# Interface edits to a minibinder against an MmcQ/YjbR family protein

The target is an MmcQ/YjbR family DNA-binding protein from Alphaproteobacteria.

Target sequence: MPKLSVKQAEQRLIKFALTYPEAVLDHPWGHDAAKVKGKMFATFGGEANPKGEFSLTVKLPISAEMALTLPWVEQTDYGLGKAGWVTARLKSGDDFDLETMKGWIDQSYRAVAPKTLVKSLDPGTVR

Starting binder sequence: GLSDDEEEHALEEMKFAKHVKYMAEALREFEEAVKNGASAGKKAKLRRELVKLVRIFDKNKSKAPKFAGAERAFRIFEASKKFLAEN

Structure prediction before any mutation:
């Protein structure tokens, strides 16, 4: 069984998030945040996290209910859960599925980014 | 529901609040280690952690006044700097 550290998994997901149109990396309060047009669409634990635990916060207008069935996923605090945001927390040794989390990042980008940028992800549009 | 600006504010406030919590905990732990005469190695590790968290707060502090709890956060920041200077 291949075993990525939680740090390696976080780095792969950050890289994936930054492949999206106009995505940039910011470091609010020492956390890593992928942003598009000034809005966070995926945030991570970053250097500030004293326990080195994996953390991913994303907006899931479609998948939130399903994601919340997982024991390592909870509604995001500060009223964000009502808006569809969830937070996944994984510790060293936990199994996880990077492809599922990439799908969550994709959903979050599509929910947060301007519609013109989202349309650019769907090739074959009438033009 | 929340507007896009309200969501962004909430996301930043969540990160701010977590950082203040981490800094407060690091200060308390370092204070206890000094008070209790912990080993030099343990004190040095706890000191380095607090230094890191203070530097992160310092870098972001211009944004703190827009969040609830900013006054307490600055008190923790100032207390941390003072304790580091003394130890």
């Amino acid at each position: 069984m291949p075993k990525l550290s939680v740090k390696q998994a976080e780095q792969r997901l950050i890289k994936f998030a930054l492949t999206y149109p106009e995505a940039v990396l910011d470091h609010p309060w020492g956390h890593d945040a992928a942003k598009v047009k000034g809005k966070m669409f995926a945030t991570f634990g970053g250097e500030a996290n004293p326990k080195g635990e994996f953390s991913l916060t994303v907006k899931l207008p479609i998948s939130a209910e399903m994601a919340l069935t997982l024991p390592w996923v909870e509604q995001t605090d500060y009223g964000l859960g009502k808006a569809g945001w969830v937070t996944a927390r994984l510790k060293s040794g936990d199994d996880f599925d990077l492809e599922t989390m990439k799908g969550w990042i994709d959903q979050s980008y599509r929910a947060v980014a301007p519609k013109t940028l989202v349309k650019s992800l769907d090739p074959g549009t009438v033009r | 529901g929340l507007s896009d600006d309200e969501e962004e504010h909430a996301l930043e406030e969540m990160k701010f609040a977590k950082h203040v919590k981490y800094m407060a905990e690091a200060l308390r732990e370092f204070e206890e280690a000094v008070k209790n005469g912990a080993s030099a190695g343990k004190k040095a590790k706890l000191r380095r952690e607090l230094v890191k968290l203070v530097r992160i707060f310092d870098k972001n502090k211009s944004k703190a006044p827009k969040f609830a709890g900013a006054e307490r956060a600055f008190r923790i920041f100032e207390a941390s700097k003072k304790f580091l200077a003394e130890n």

Every structure and binding outcome here comes from computation rather than experiment.

Mutant 1. If Ala10Met, Tyr22Leu and Ala64Glu are applied to the starting binder, the initial template, predicted binding goes down. Met10 adds a contact with target Tyr78, and Glu64 stays against target Trp29. Tyr22 touches target Ala48 and Pro50, whereas Leu22 keeps only Ala48. Losing the proline contact may contribute, although the three edits cannot be separated.

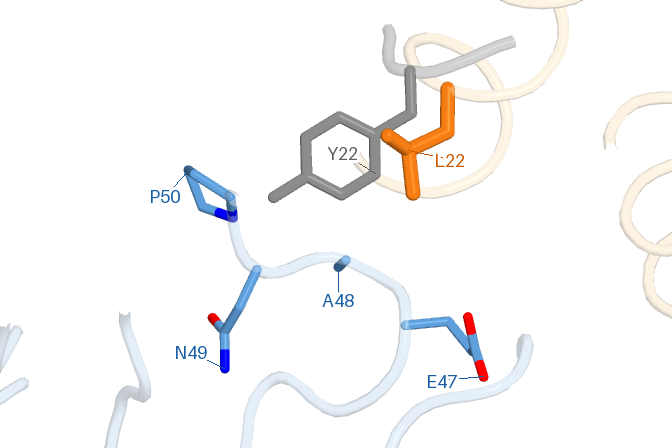
Tyr22Leu beside target Glu47, Ala48, Asn49 and Pro50, with the old side chain in gray, the new one in orange and target residues in blue. These views use one predicted model apiece and draw its polar contacts as dashes; the text counts only contacts that most of the models share.

Mutant 2. For the variant with Ala10Ser, Leu11Val and Tyr22Arg, predicted affinity is lower than the template's. Ser10 still meets target Leu80, and Val11 keeps target Met40, Leu80 and Trp85, though it may fill this hydrophobic patch less well. Arg22 makes no stable contact, so target Pro50 again loses its partner.

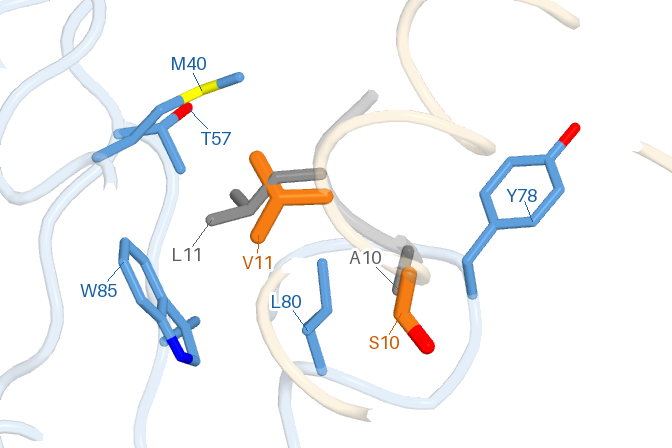
Leu11Val and Ala10Ser with target Met40, Tyr78, Leu80 and Trp85.

Mutant 3. The Glu7Asp, Ile56Glu, Phe57Leu mutant is expected to bind less avidly than the template. Asp7 preserves the salt bridge to target Lys59 and the hydrogen bond to target Trp85. Glu56 trades contact with target Glu47 for a hydrogen bond to the target's Gly30 backbone, while Leu57 only grazes target Trp29. Poorer hydrophobic cover of that tryptophan is a possible cause.

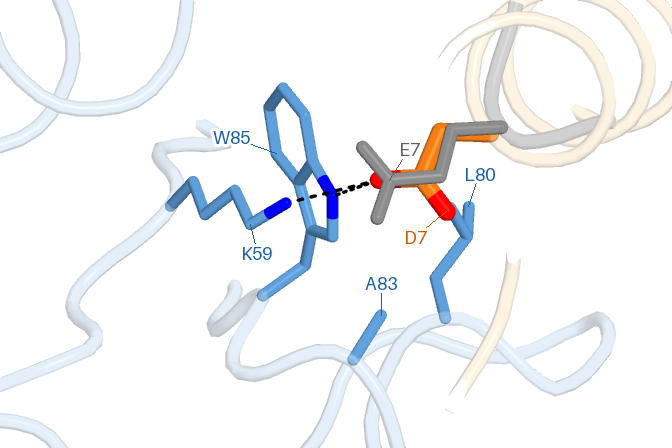
Glu7Asp with target Lys59, Leu80, Ala83 and Trp85.

Mutant 4. If Phe16Pro and Phe57Asp are introduced, predicted binding falls sharply, and the complex cannot be modelled reliably. Both phenylalanines, one from each of the binder's first two helices, lie against target Trp29 in the template. Proline probably distorts the first helix, and aspartate puts a charge where an aromatic ring was.

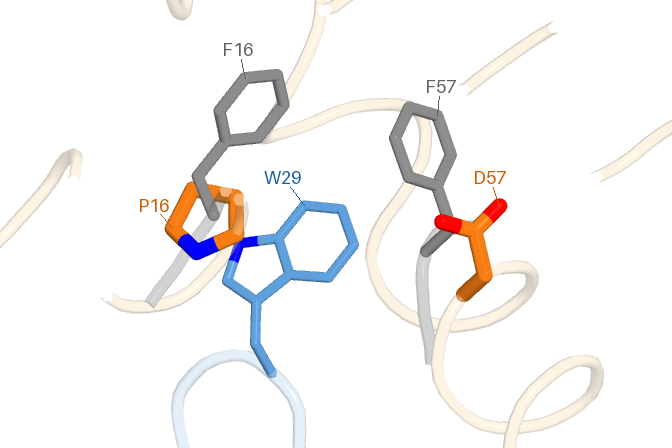
Phe16Pro and Phe57Asp with target Trp29.

Mutant 5. With Met14Ser and Asn60Thr, modelled affinity is lower than the template's. Ser14 keeps target Tyr78 and gains a hydrogen bond to target Asp77, but no longer reaches target Thr76. Thr60 touches target Trp29 without the hydrogen bond that Asn60 makes to its backbone. The new polar contact may not repay the loss of methionine's long nonpolar chain.

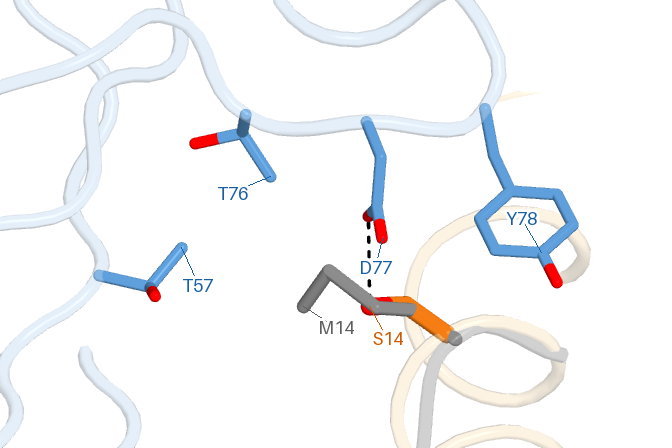
Met14Ser with target Thr57, Thr76, Asp77 and Tyr78.

Mutant 6. The Leu11Asn, Phe16Ile, Lys52Arg mutant is predicted to bind less tightly than the template. Ile16 remains against target Trp29, and Arg52 retains the hydrogen bond to the target's Glu47 backbone. Asn11 loses target Trp85 and places a polar amide between target Met40 and Leu80, a likely mismatch. Binder Lys15 also loses its hydrogen bond to target Thr43.

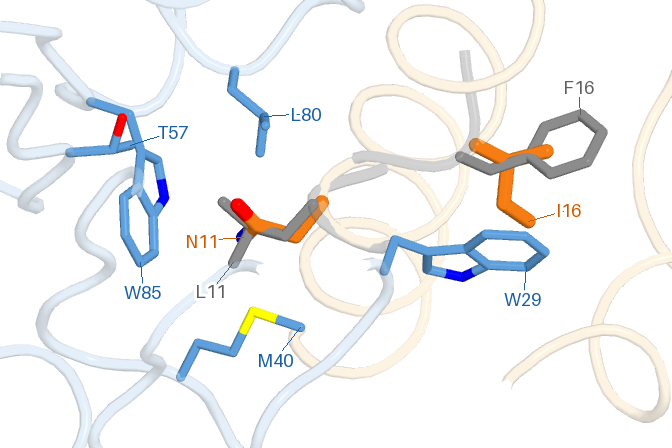
Leu11Asn and Phe16Ile with target Trp29, Met40, Leu80 and Trp85.

Mutant 7. If the template receives Leu2Tyr, Met14Phe and Ile56Val, computed binding goes down. Tyr2 adds a hydrogen bond to the target's Tyr78 backbone, and Phe14 adds contact with target Asp77. The shorter Val56 loses target Glu47, and binder Glu7 loses target Leu80. With gains as well as losses, the contacts do not clearly explain the result.

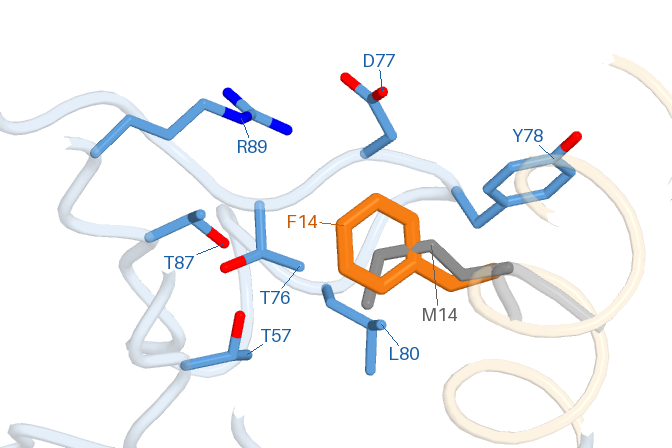
Met14Phe with target Thr57, Thr76, Asp77, Tyr78 and Leu80.

Mutant 8. For Glu7Leu, Ile56Gln and Ala64Leu together, predicted affinity is far below the template's, and no dependable binding mode emerges. Leucine cannot reproduce Glu7's salt bridge to target Lys59 or its hydrogen bond to target Trp85. The other two edits alter the polarity and bulk around target Trp29, so either site could be responsible.

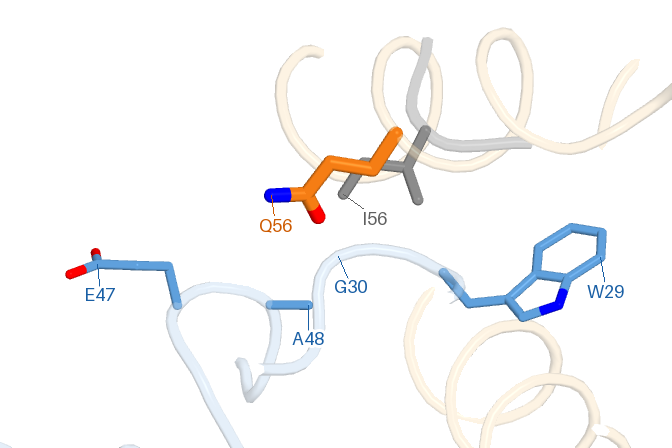
Ile56Gln with target Trp29, Gly30, Glu47 and Ala48.

Mutant 9. The His19Arg, Tyr22Asp, Glu25Tyr mutant is expected to bind more avidly than the template. Whereas His19 touches only target Trp29, Arg19 also meets target His31 and hydrogen-bonds to the backbone of target Trp29, Gly30, Gly45 and Ala48. Its long reach and several hydrogen-bond donors appear well suited to these two loops. Asp22 keeps target Pro50, and Tyr25 engages target Pro50 and Lys51, where Glu25 has no lasting contact. All three edits pass into the new template, with their individual shares unresolved.

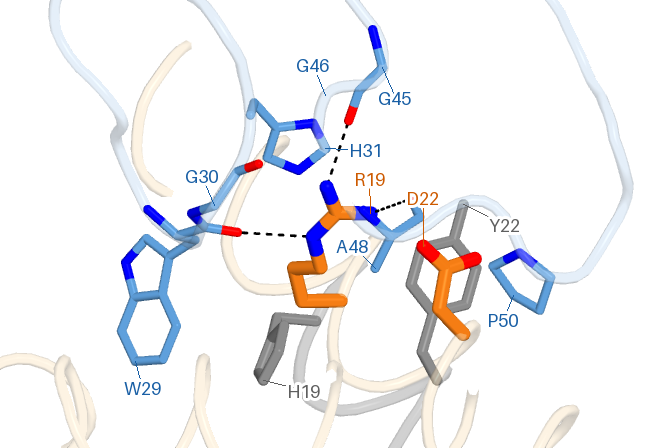
His19Arg and Tyr22Asp with target Trp29, Gly30, His31, Gly45, Ala48 and Pro50.

Mutant 10. If Leu11Ile, Phe16Trp and Ile56Asn are applied to this template, predicted binding drops steeply, and the binder's placement becomes uncertain. Isoleucine changes the branching of the side chain facing target Met40, Leu80 and Trp85. Beside target Trp29, the larger Trp16 may crowd the site, while Asn56 removes nonpolar surface.

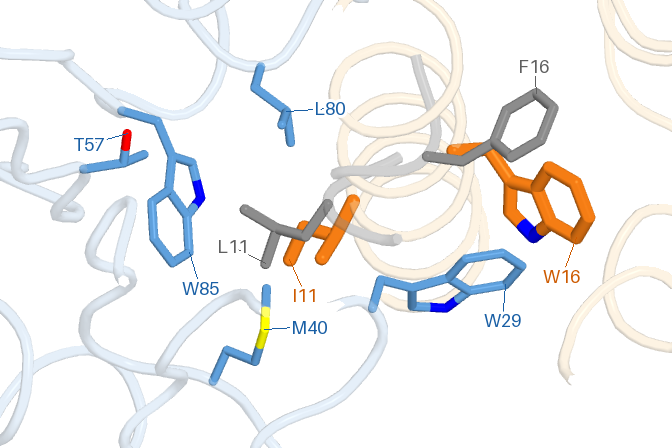
Leu11Ile and Phe16Trp with target Trp29, Met40, Leu80 and Trp85.

Mutant 11. With Lys15Leu, Phe16Tyr and Asp22Tyr, predicted affinity is similar to the template's. Leu15 gives up lysine's hydrogen bonds and its contacts with target Trp29 and Thr43, but gains target Pro28 and Met40. Tyr16 keeps target Trp29, and Tyr22 keeps target Pro50. The edits may be individually neutral or may offset one another, and the template is unchanged.

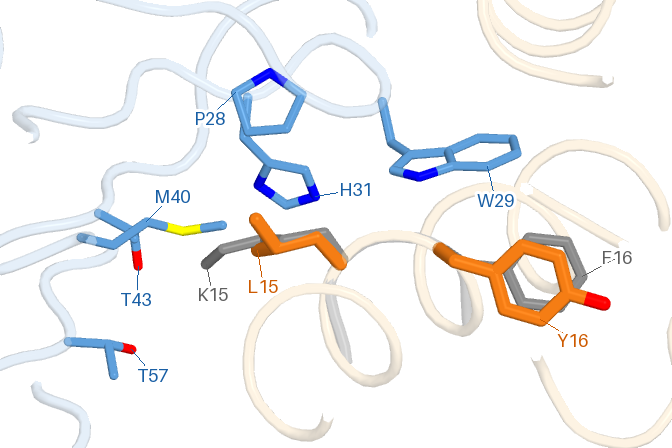
Lys15Leu and Phe16Tyr with target Pro28, Trp29, His31, Met40 and Thr43.

Mutant 12. The Leu2Glu, Ala17Ile mutant is predicted to bind far less avidly than the template. Glu2 forfeits leucine's hydrophobic contact with target Leu80. Ile17 touches target Tyr78 as alanine does, but its bulk may disturb the fit, since binder Glu13 loses that ring and binder Arg19 loses its bond to target Ala48. These changes do not fully account for so large a drop.

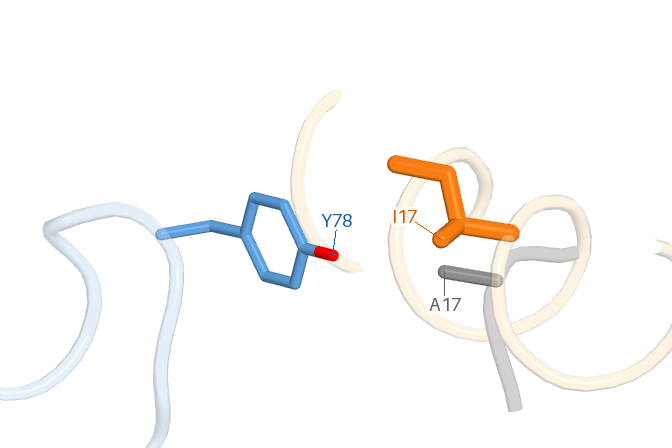
Ala17Ile with target Tyr78.

Mutant 13. If Lys18Ser, Leu53Met and Phe57Leu are made, modelled binding goes down. Ser18 retains little of lysine's contact with target His31, and Met53 loses leucine's hold on target Ala48 and Pro50, although Leu57 still meets target Trp29. Binder Arg19 loses its bonds to target Gly45 and Ala48, suggesting that the surrounding side chains help to position it.

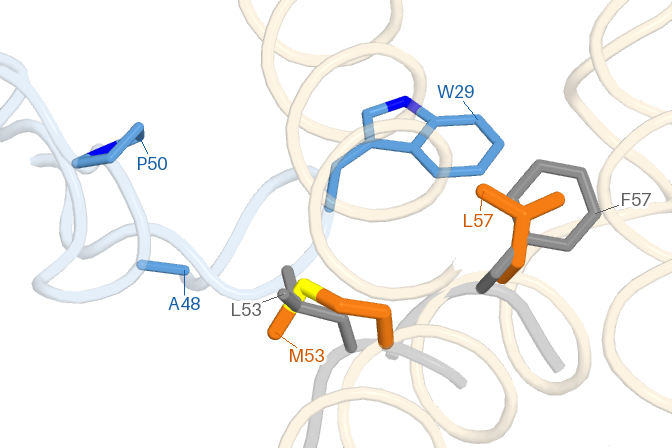
Leu53Met and Phe57Leu with target Trp29, Ala48 and Pro50.

Mutant 14. For the variant with Arg19Phe, Phe57Met and Ala64Phe, computed affinity is much lower than the template's. All three new side chains touch target Trp29, but phenylalanine cannot donate any of arginine's hydrogen bonds to the target backbone. Hydrophobic contact with the tryptophan appears to be no substitute for that network.

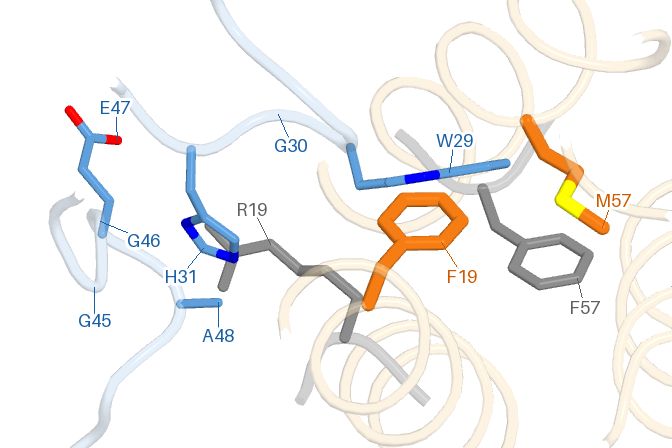
Arg19Phe and Phe57Met with target Trp29, Gly30, His31, Gly45 and Ala48.

Mutant 15. The Leu11Phe, Arg19Gln, Asp22Ser mutant is expected to bind more weakly than the template. Phe11 keeps leucine's partners and adds target Thr57. Gln19, though polar, only touches target Trp29 and makes none of arginine's backbone bonds, while Ser22 loses target Pro50. These losses plausibly outweigh the added contact.

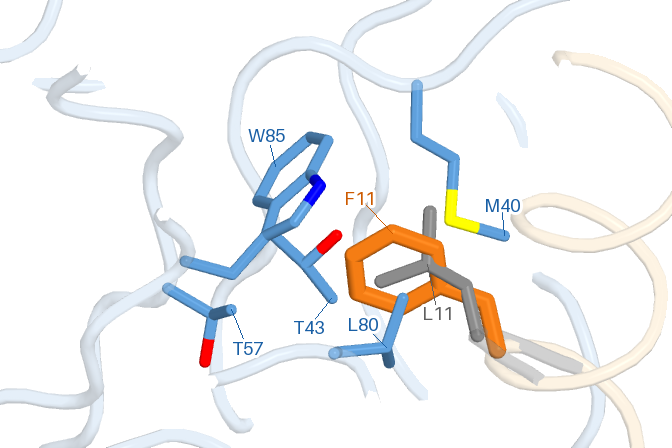
Leu11Phe with target Met40, Thr43, Thr57, Leu80 and Trp85.

Mutant 16. If Glu13Gln and Lys15Leu are applied, predicted binding goes up. Gln13 keeps the contact with target Tyr78 while shedding a charge. Leu15 loses target Trp29 and the hydrogen bond to target Thr43, but sits among target Pro28, His31, Met40 and Thr43 and preserves its backbone bond to His31. This partly nonpolar site may suit leucine, although mutant 11 contains the same edit without a gain, so it cannot take sole credit. Both edits are carried forward.

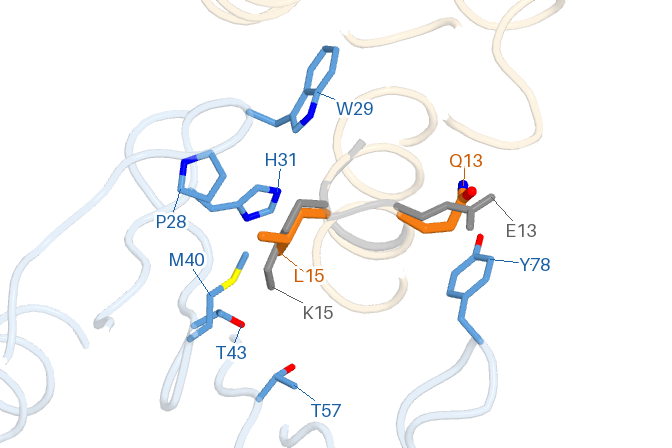
Lys15Leu and Glu13Gln with target Pro28, Trp29, His31, Met40, Thr43 and Tyr78.

Mutant 16 is the best design overall, with a confidently modelled interface and better predicted binding than the start. It carries Glu13Gln, Lys15Leu, His19Arg, Tyr22Asp and Glu25Tyr.

Final binder sequence: GLSDDEEEHALEQMLFAKRVKDMAYALREFEEAVKNGASAGKKAKLRRELVKLVRIFDKNKSKAPKFAGAERAFRIFEASKKFLAEN

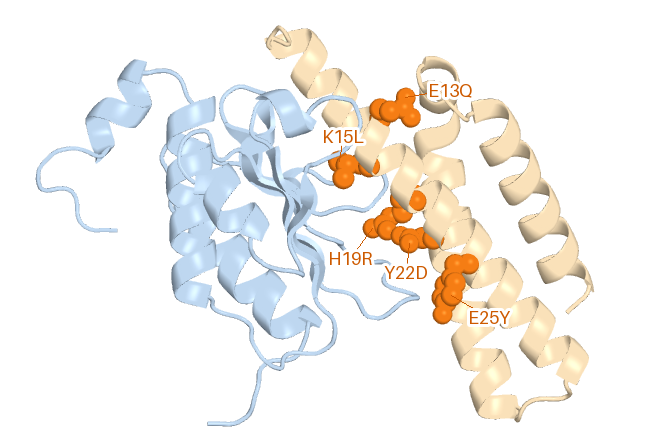
The whole final complex, with the target in pale blue, the binder in pale orange and side chains that differ from the start as orange spheres.

Because every mutant combines edits, the preferences of this target are inferred. Along the binder's first helix, the predictions favor acidic residues at positions 4 and 7, paired with target Lys39 and Lys59. They favor leucine at 11 against target Met40, Leu80 and Trp85, methionine at 14 and a small residue at 17 beside target Tyr78, and the pairing of Gln13 with Leu15. At 19 they favor arginine, which links two target loops through their backbones.

The predictions also favor enclosing target Trp29 with binder Phe16, Ile56 and Phe57, and covering target Pro50 with binder Leu53, Tyr25 and either aspartate or tyrosine at 22. They disfavor polar replacements at binder positions 11, 56 and 57, proline at 16, loss of the charge at 7, a charge in place of Leu2, and any exchange that gives up the hydrogen bonds of Arg19.